Target, a DUF1735 domain-containing protein (possibly just one domain of it): MAKFINFNIVGGYDVATGAADASLNGDNLVAVDGILNVKAEAGLGGEYNVVLQLTGGLSCRVTCSTDADATDPAASIPSASNYLALMKKAVNRAITANPGGVKASVILPLDSDDPNIKYDESLRVYWKDILIS

Starting nanobody: QVQLVESGGGLVQAGGSLRLSCAASGYTSSIARIGWFRQAPGKEREGVAAMNWDESKPLYADSVKGRFTISRDKGKNTVYLQMDSLKPEDTATYYCAAEVYLGYRNYQYQWGQGTQVTVSS

Modelled complex:
Amino acid sequence: MAKFINFNIVGGYDVATGAADASLNGDNLVAVDGILNVKAEAGLGGEYNVVLQLTGGLSCRVTCSTDADATDPAASIPSASNYLALMKKAVNRAITANPGGVKASVILPLDSDDPNIKYDESLRVYWKDILIS
Amino acid sequence: QVQLVESGGGLVQAGGSLRLSCAASGYTSSIARIGWFRQAPGKEREGVAAMNWDESKPLYADSVKGRFTISRDKGKNTVYLQMDSLKPEDTATYYCAAEVYLGYRNYQYQWGQGTQVTVSS
């Protein structure tokens, strides 16, 4: 059973300042034992977030985009109505995973429940920002 | 601490206009971003419009682009949502929200109490 879920960040981007932040890049681990609740929600201005309610009164917000470059996470994600549900499902899949190692990476599907959006394996969803508060 | 108070909601006919206000008080220099969310009964809360406190980078949900405008009165620390060409589907409780800077990489949302907007057909 995984002890951590992993948000691998590519083209890290501080959503609050609007600036590229390479210090975010790479694996960002969250202890599974520390997660009390998972939500997916739009942020200010419509960017897509996962919010993990953590032990100790903390929360973790992770933002995603289809754009590897750090430009504007909100403009890069399809606006399909079910994408927030897909994000929550992907996190829960990682939390319950039984990987061969100690971590499970959160993998977002390219497809959504929107029948007009077709799966394209060349399209990638990138985690851009992770903020614990 | 930052306090947010919304006003300007009400009943309006489809095609009409309404202007919401959000008065920010307290330590407003700690605000990084500010904007509006809305929630209709039985629906998830959704983002409507937001901008940086300095009014740069205004962003809008696709469903309101071209109809809604976010702005700020710097002299009064009041944020506005101008809502034009209103539709019945815009009916919701509208919330002002701010990302408040508490320290390096430490932000939290402060929320207003909400104001009701009802658009009749």
């Amino acid at each position: 059973m995984a002890k951590f879920i992993n948000f691998n960040i590519v083209g890290g981007y501080d959503v609050a300042t609007g600036a590229a932040d390479a210090s975010l890049n790479g694996d960002n681990l969250v202890a599974v034992d520390g997660i009390l609740n998972v939500k997916a929600e739009a942020g200010l201005g419509g960017e897509y977030n996962v919010v993990l309610q953590l032990t100790g009164g903390l929360s973790c917000r992770v933002t995603c985009s289809t754009d590897a470059d750090a430009t504007d996470p909100a403009a890069s994600i399809p606006s399909a109505s079910n994408y927030l549900a897909l994000m929550k499902k992907a996190v829960n899949r990682a939390i319950t995973a039984n990987p061969g190692g100690v971590k499970a990476s959160v993998i977002l599907p390219l497809d959504s429940d929107d029948p007009n959006i077709k799966y394209d394996e060349s399209l990638r969803v990138y985690w851009k920002d992770i903020l614990i508060s | 601490q930052v306090q947010l108070v919304e006003s300007g909601g009400g009943l309006v006919q489809a095609g009409g206009s309404l202007r919401l206000s959000c008065a920010a008080s307290g330590y407003t220099s700690s605000i990084a971003r500010i904007g509006w969310f809305r929630q209709a009964p039985g629906k998830e809360r959704e983002g409507v419009a937001a901008m940086n406190w300095d009014e740069s980078k205004p962003l809008y949900a696709d469903s309101v682009k071209g109809r809604f405008t976010i702005s700020r009165d710097k002299g009064k620390n009041t944020v506005y949502l101008q809502m034009d060409s209103l539709k019945p589907e815009d009916t919701a409780t509208y919330y002002c929200a701010a990302e408040v800077y508490l320290g390096y990489r430490n932000y939290q949302y402060q929320w207003g109490q909400g104001t009701q907007v009802t658009v009749s057909s």

The site spanned a target loop around Ala16, another carrying Leu44, and neighboring strands bearing Glu47, Arg61 and Asp129 to Ser133. Numbering is sequential along each chain and follows no antibody scheme. All structures here were computed, and every binding verdict is a prediction from a modeled interface, not a measurement.

The first candidate combined G35Q, A97Y and Y109A. Binder Gly35 and Ala97 had grazed target Leu44, while Tyr109 lay against it and hydrogen-bonded to its backbone. Predicted affinity went down, and the model could not place the binder reliably. Removing the tyrosine while adding bulk nearby may have spoiled the fit around that leucine.

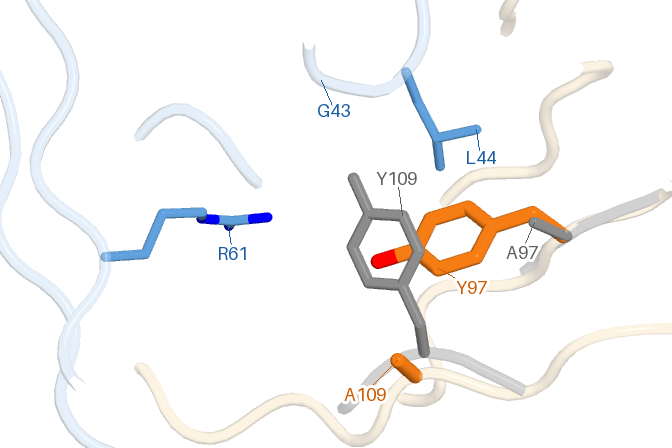
Y109A and A97Y overlaid near target Gly43, Leu44 and Arg61, with old side chains gray, new ones orange and target residues blue. Here and below, any dashes link polar atoms that lie close in one sampled model; some don't hold up in repeat predictions, and the text doesn't count them.

Next came R33T and N52M. Binder Arg33 had rested on target Leu44 and formed a salt bridge with Glu47, whereas Asn52 only brushed target Ala16. The pair left the nanobody a weaker predicted binder, with no dependable pose. Threonine is short and uncharged, so losing the salt bridge was a plausible cause.

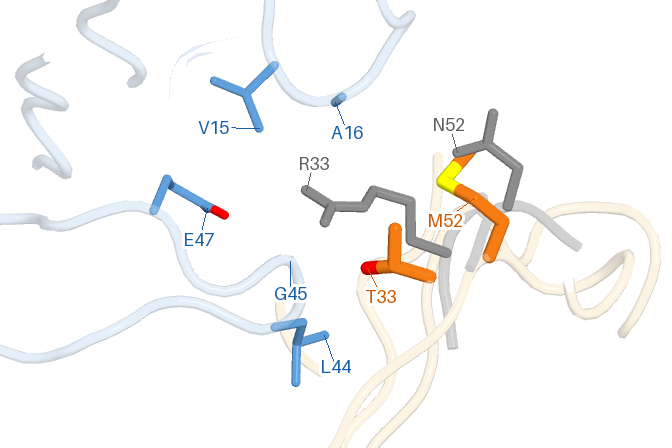
R33T and N52M near target Ala16, Leu44 and Glu47.

R33W, I34E and A97Y changed the same binder arginine and two residues at the fringe of target Leu44. Upon these substitutions, the complex was predicted to form less readily, and its geometry was uncertain. Tryptophan offers bulk but no charge for target Glu47. Position 34 also usually faces a nanobody's core, where glutamate would be costly.

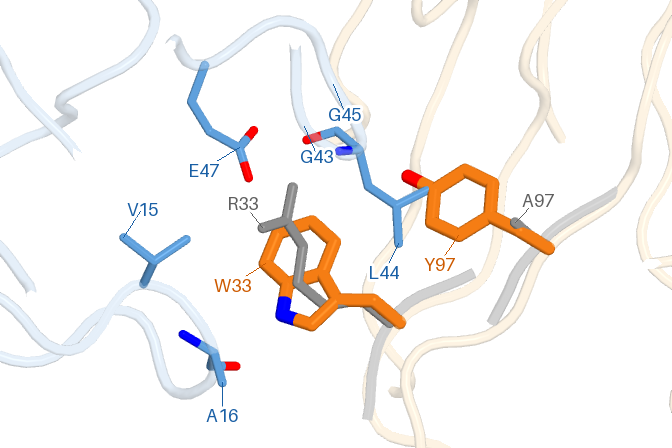
R33W and A97Y overlaid near target Ala16, Leu44 and Glu47.

N52Y, L59D and N106L replaced binder residues with only glancing contacts: Asn52 with target Ala16, Leu59 with Gly45, and Asn106 with Leu131 and Ser133. The changes seemed to help predicted binding, and this became the working design. Binder Tyr52 lay across target Val15, Thr17 and Gly18 and hydrogen-bonded to the Val15 backbone. Binder Leu106 met target Ile132, Lys57 gained a hydrogen bond to target Tyr13, and Asp59 stayed peripheral. A broad ring with a hydroxyl suits an exposed loop, so Tyr52 probably contributed, though it was not tested alone.

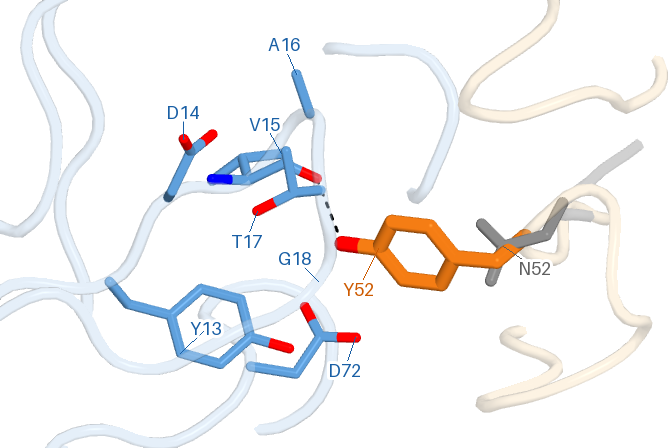
N52Y beside the target loop from Tyr13 to Gly18.

D54Y and L106Q followed. Binder Asp54 had no lasting contact, and Leu106 leaned on target Ile132. Predicted affinity rose sharply, and both were carried into the working design. Neither new side chain held the target steadily, so their own contacts did not explain the gain. Elsewhere, binder Gly47 formed a backbone-to-backbone hydrogen bond with target Ala42, as did binder Val48 and Ala49 with target Leu44, while binder Lys57 and Tyr109 lost hydrogen bonds. The nanobody may have settled into a better seat.

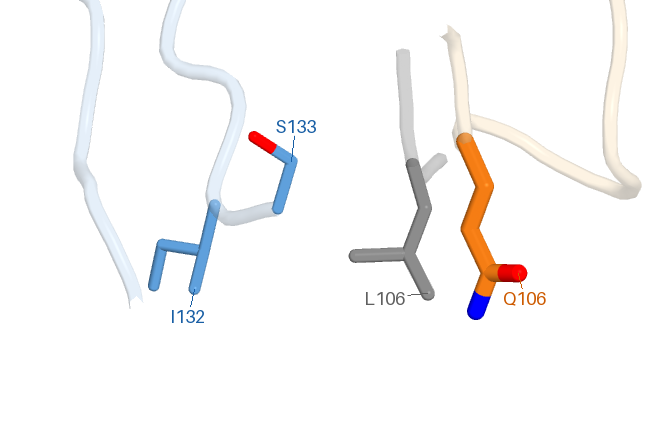
L106Q near target Ile132 and Ser133.

Another candidate carried A32L, R33S and E99D. Binder Ala32, Arg33 and Glu99 all bordered target Ala16, and the latter two formed salt bridges with target Glu47 and Arg61, respectively. The trio left a much weaker predicted binder that could not be docked with confidence. Serine could replace neither the arginine's charge nor its reach, a likely part of the problem.

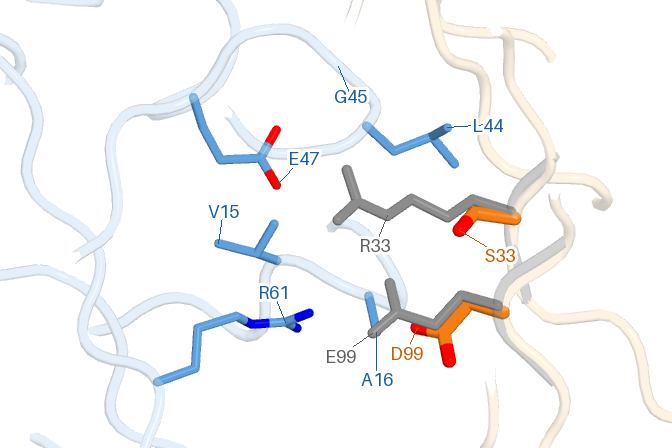
R33S and E99D overlaid near target Ala16, Glu47 and Arg61.

A50L, R105N and Y109E altered two binder residues resting on target Leu44, plus Arg105. That arginine had bridged target Asp14 and Asp129, lain against Leu24 and Leu131, and hydrogen-bonded to the Ile130 backbone. With these substitutions, the modeled complex formed far less readily. The pose changed: binder Leu50 and Glu109 still met target Leu44, but Asn105 merely skimmed target Ser133. Asparagine was presumably too short, and lacked the charge, to hold both aspartates.

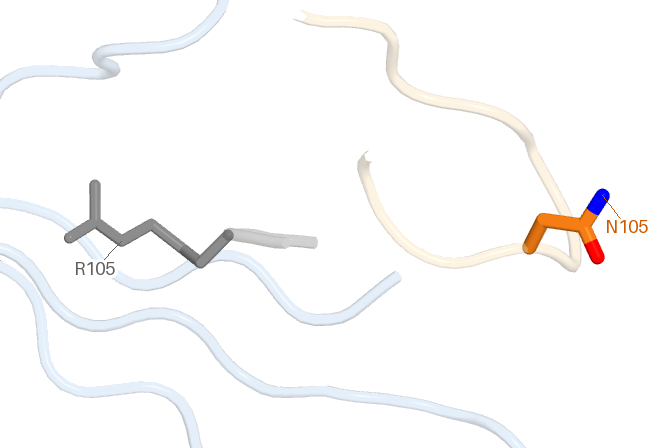
R105N with the old binder laid onto the new pose, where no target residue is close enough to be drawn.

R105F and Y109D revisited the binder arginine between the target aspartates and the tyrosine on target Leu44. The changes seemed to hurt predicted binding badly, and no convincing pose emerged. Phenylalanine might suit the nearby leucines but cannot form salt bridges, while aspartate is a poor cover for a hydrophobic side chain.

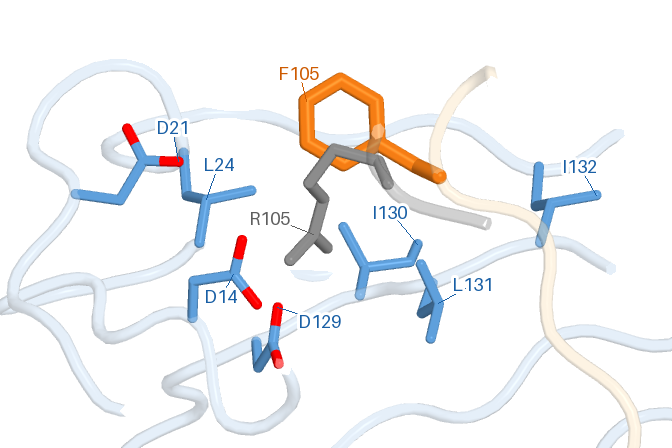
R105F near target Asp14, Leu24, Asp129 and Leu131.

Y52A and R105L changed the binder's ring on target Val15 to Gly18 along with that same arginine. Predicted affinity fell steeply, and the binder's placement became unreliable. Alanine would leave the loop uncovered, and leucine could mimic only the arginine's nonpolar stem. Either loss might have been enough.

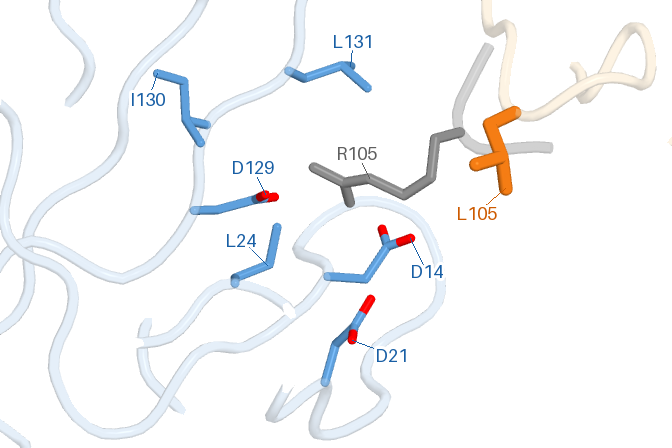
R105L overlaid near target Asp14, Leu24, Asp129 and Leu131.

In the A50G and Y104M candidate, binder Ala50 had sat against target Leu44, and Tyr104 had brushed target Asp21 and Ser23. The pair left a weaker predicted binder. Gly50 only grazed target Leu44 and Gly45, and Met104 found no steady partner. Binder Tyr60 gained a backbone bond to target Gly45, but Val48 lost its bond to target Leu44, and Arg105 and Tyr107 loosened around target Asp14. Even alanine's methyl group may have been useful filling beside the leucine.

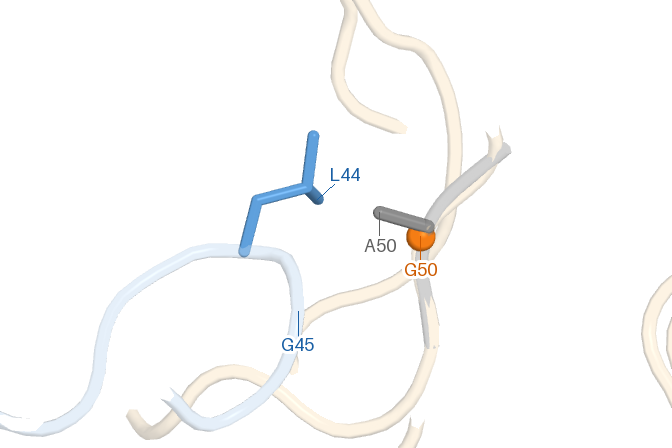
A50G beside target Leu44 and Gly45.

I34V, A97L and Y109V all concerned target Leu44, which binder Ile34 and Ala97 had touched lightly and Tyr109 more fully. Upon these substitutions, the complex was expected to form much less readily. Val34 stayed marginal and Leu97 reached the leucine, but Val109 lost contact, and the backbone bonds from binder residues 47 to 49 disappeared. Added contact at 97 apparently could not make up for the other changes.

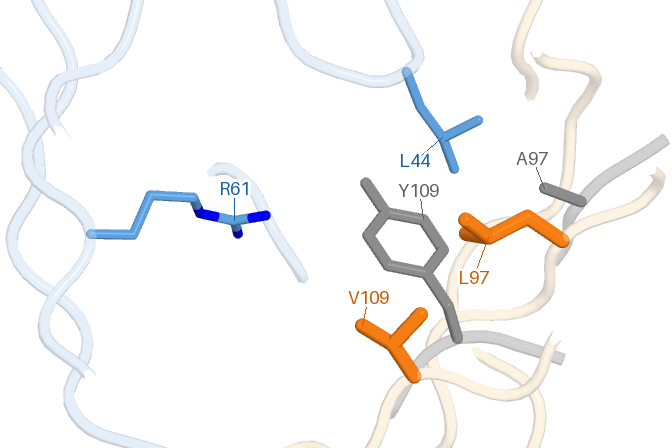
A97L and Y109V near target Leu44 and Arg61.

R33A and Y107F came next. Besides the binder arginine paired with target Glu47, they changed Tyr107, which had hydrogen-bonded to target Asp14 and nestled against Ala16, Thr17 and Leu131. This seemed to hurt predicted binding severely, leaving no trustworthy pose. Phenylalanine kept the ring without the hydroxyl, but the missing arginine could have accounted for the result by itself.

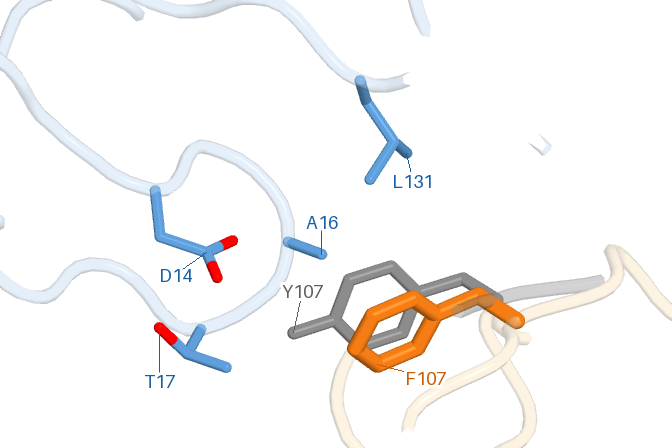
Y107F overlaid near target Asp14, Ala16, Thr17 and Leu131.

Y104F and Y109L exchanged two binder tyrosines, one skirting target Asp21 and Ser23, the other lying on target Leu44. Predicted affinity dropped a long way. Neither replacement kept a steady contact, and although binder Lys57 regained its hydrogen bond to target Tyr13, the backbone bonds to target Ala42 and Leu44 were lost. As with valine, hydrophobicity alone seemed insufficient at 109.

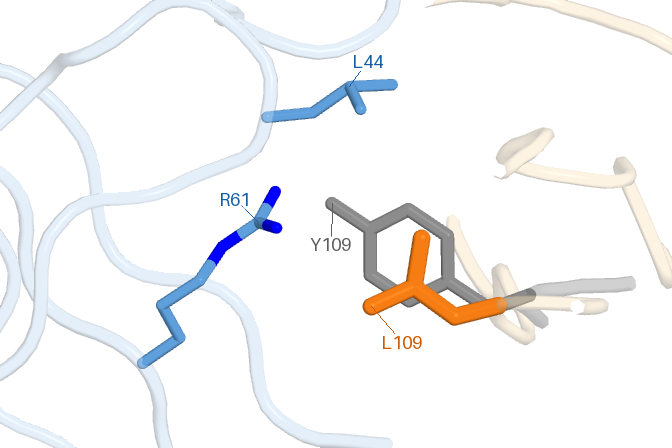
Y109L near target Leu44 and Arg61.

For A32L and D59T, binder Ala32 had been just within reach of target Ala16, and Asp59 had rested on target Gly45 and Ala74, close to the like-charged Asp72. The result was a far weaker predicted binder. Leu32 pressed on target Ala16 and Thr17, Thr59 kept Ala74, and binder Lys57 bonded to the target Thr71 backbone. However, binder Gly47 and Ala49 lost their backbone bonds, and Arg105 lay less closely on target Asp14. Removing a repulsion looked favorable locally, so a shift in seating may have outweighed it.

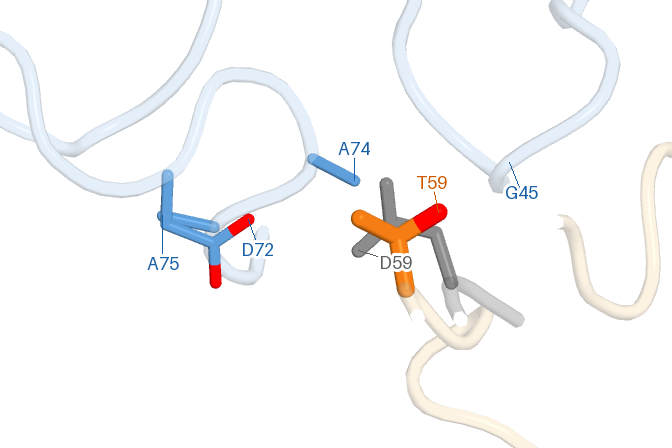
D59T near target Gly45, Asp72 and Ala74.

A97V, E99D and Q108K were tried together. Binder Ala97 had grazed target Leu44, Glu99 had touched target Ala16 and paired with Arg61, and Gln108 had no steady partner. With these changes, the modeled complex formed more readily, making this the working design. Val97 fitted against target Leu44, Asp99 kept the salt bridge, and Lys108 only brushed target Arg61. Binder Arg45 gained a salt bridge to target Glu41, and Arg105 a backbone bond to target Ile132, although binder Val48 and Ala49 lost theirs. Valine may have filled spare room without crowding it, but the credit belonged to the set.

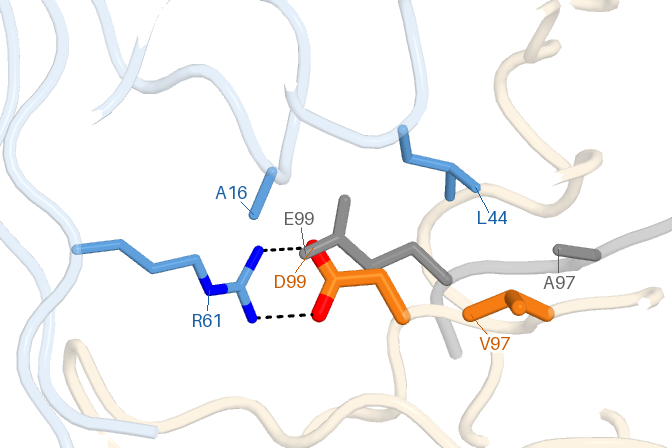
E99D and A97V near target Ala16, Leu44 and Arg61.

D99E, K108H and Y109W all bordered target Arg61. Binder Asp99 had paired with it, Lys108 had skimmed it, and Tyr109 by now touched and hydrogen-bonded to both it and target Leu44. The changes seemed to hurt predicted binding greatly. Glu99 preserved the salt bridge, His108 made no steady contact, and Trp109 lay on target Gly43 and Leu44 without the tyrosine's hydrogen bonds. Backbone bonds to target Ala42 and Ile132 also went. A larger ring was probably no substitute for tyrosine's shape and hydroxyl.

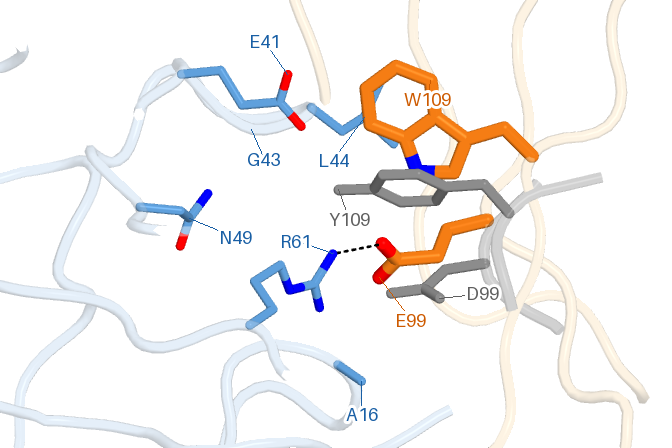
Y109W and D99E near target Gly43, Leu44 and Arg61.

R33V, Y52D and V97M changed the binder's partner for target Glu47, its ring on target Val15 to Gly18, and its valine against target Leu44. Predicted affinity went down heavily, with no credible pose. Valine could not sustain the salt bridge, and aspartate would have put a small, negative side chain near target Asp14, so there were several likely causes.

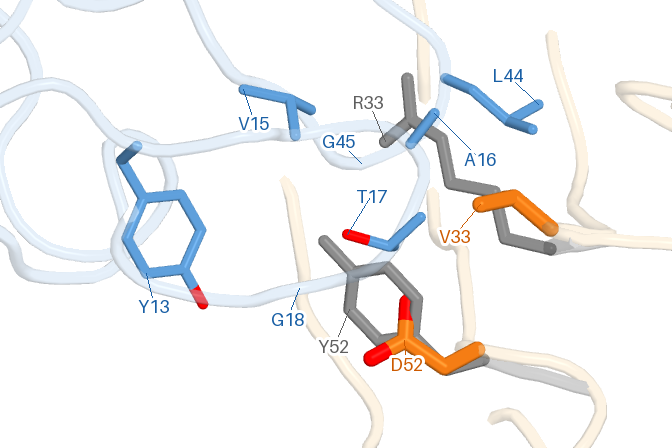
Y52D and R33V overlaid near target Val15 to Gly18 and Leu44.

The best design overall was therefore the working design that took on A97V, E99D and Q108K. It also carried N52Y, D54Y, L59D and N106Q, had a confidently modeled interface, and was predicted to bind far better than the start.

Its sequence: QVQLVESGGGLVQAGGSLRLSCAASGYTSSIARIGWFRQAPGKEREGVAAMYWYESKPDYADSVKGRFTISRDKGKNTVYLQMDSLKPEDTATYYCVADVYLGYRQYKYQWGQGTQVTVSS

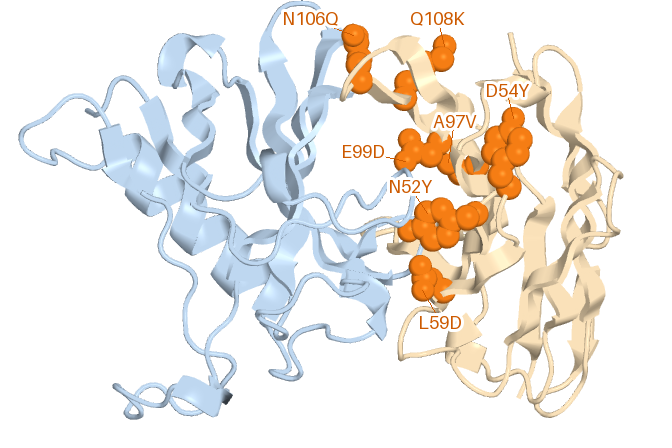
The final complex, with the target pale blue, the binder pale orange and side chains that differ from the start as orange spheres.

Since substitutions always came in groups, the preferences at single positions are inferences. The predictions favored enclosing target Leu44 with binder Phe37, a small Ala50, a modest Val97 and Tyr109, with binder Gly47 bonded to the target Ala42 backbone. Around that hydrophobic center they favored matched charges: binder Arg33 with target Glu47, Arg105 with target Asp14 and Asp129, an acid at 99 with target Arg61, and Arg45 with target Glu41. Binder Tyr52 suited the target loop from Val15 to Gly18, and Tyr107 spanned target Ala16 and Leu131.

The changes to avoid, by these predictions, are replacing binder Arg33, Arg105 or Tyr109, shrinking Tyr52, and going larger than valine at 97, since every candidate that did so fared worse. Extra local contact was not enough when predicted backbone bonds to the target's Ala42 to Leu44 stretch gave way altogether.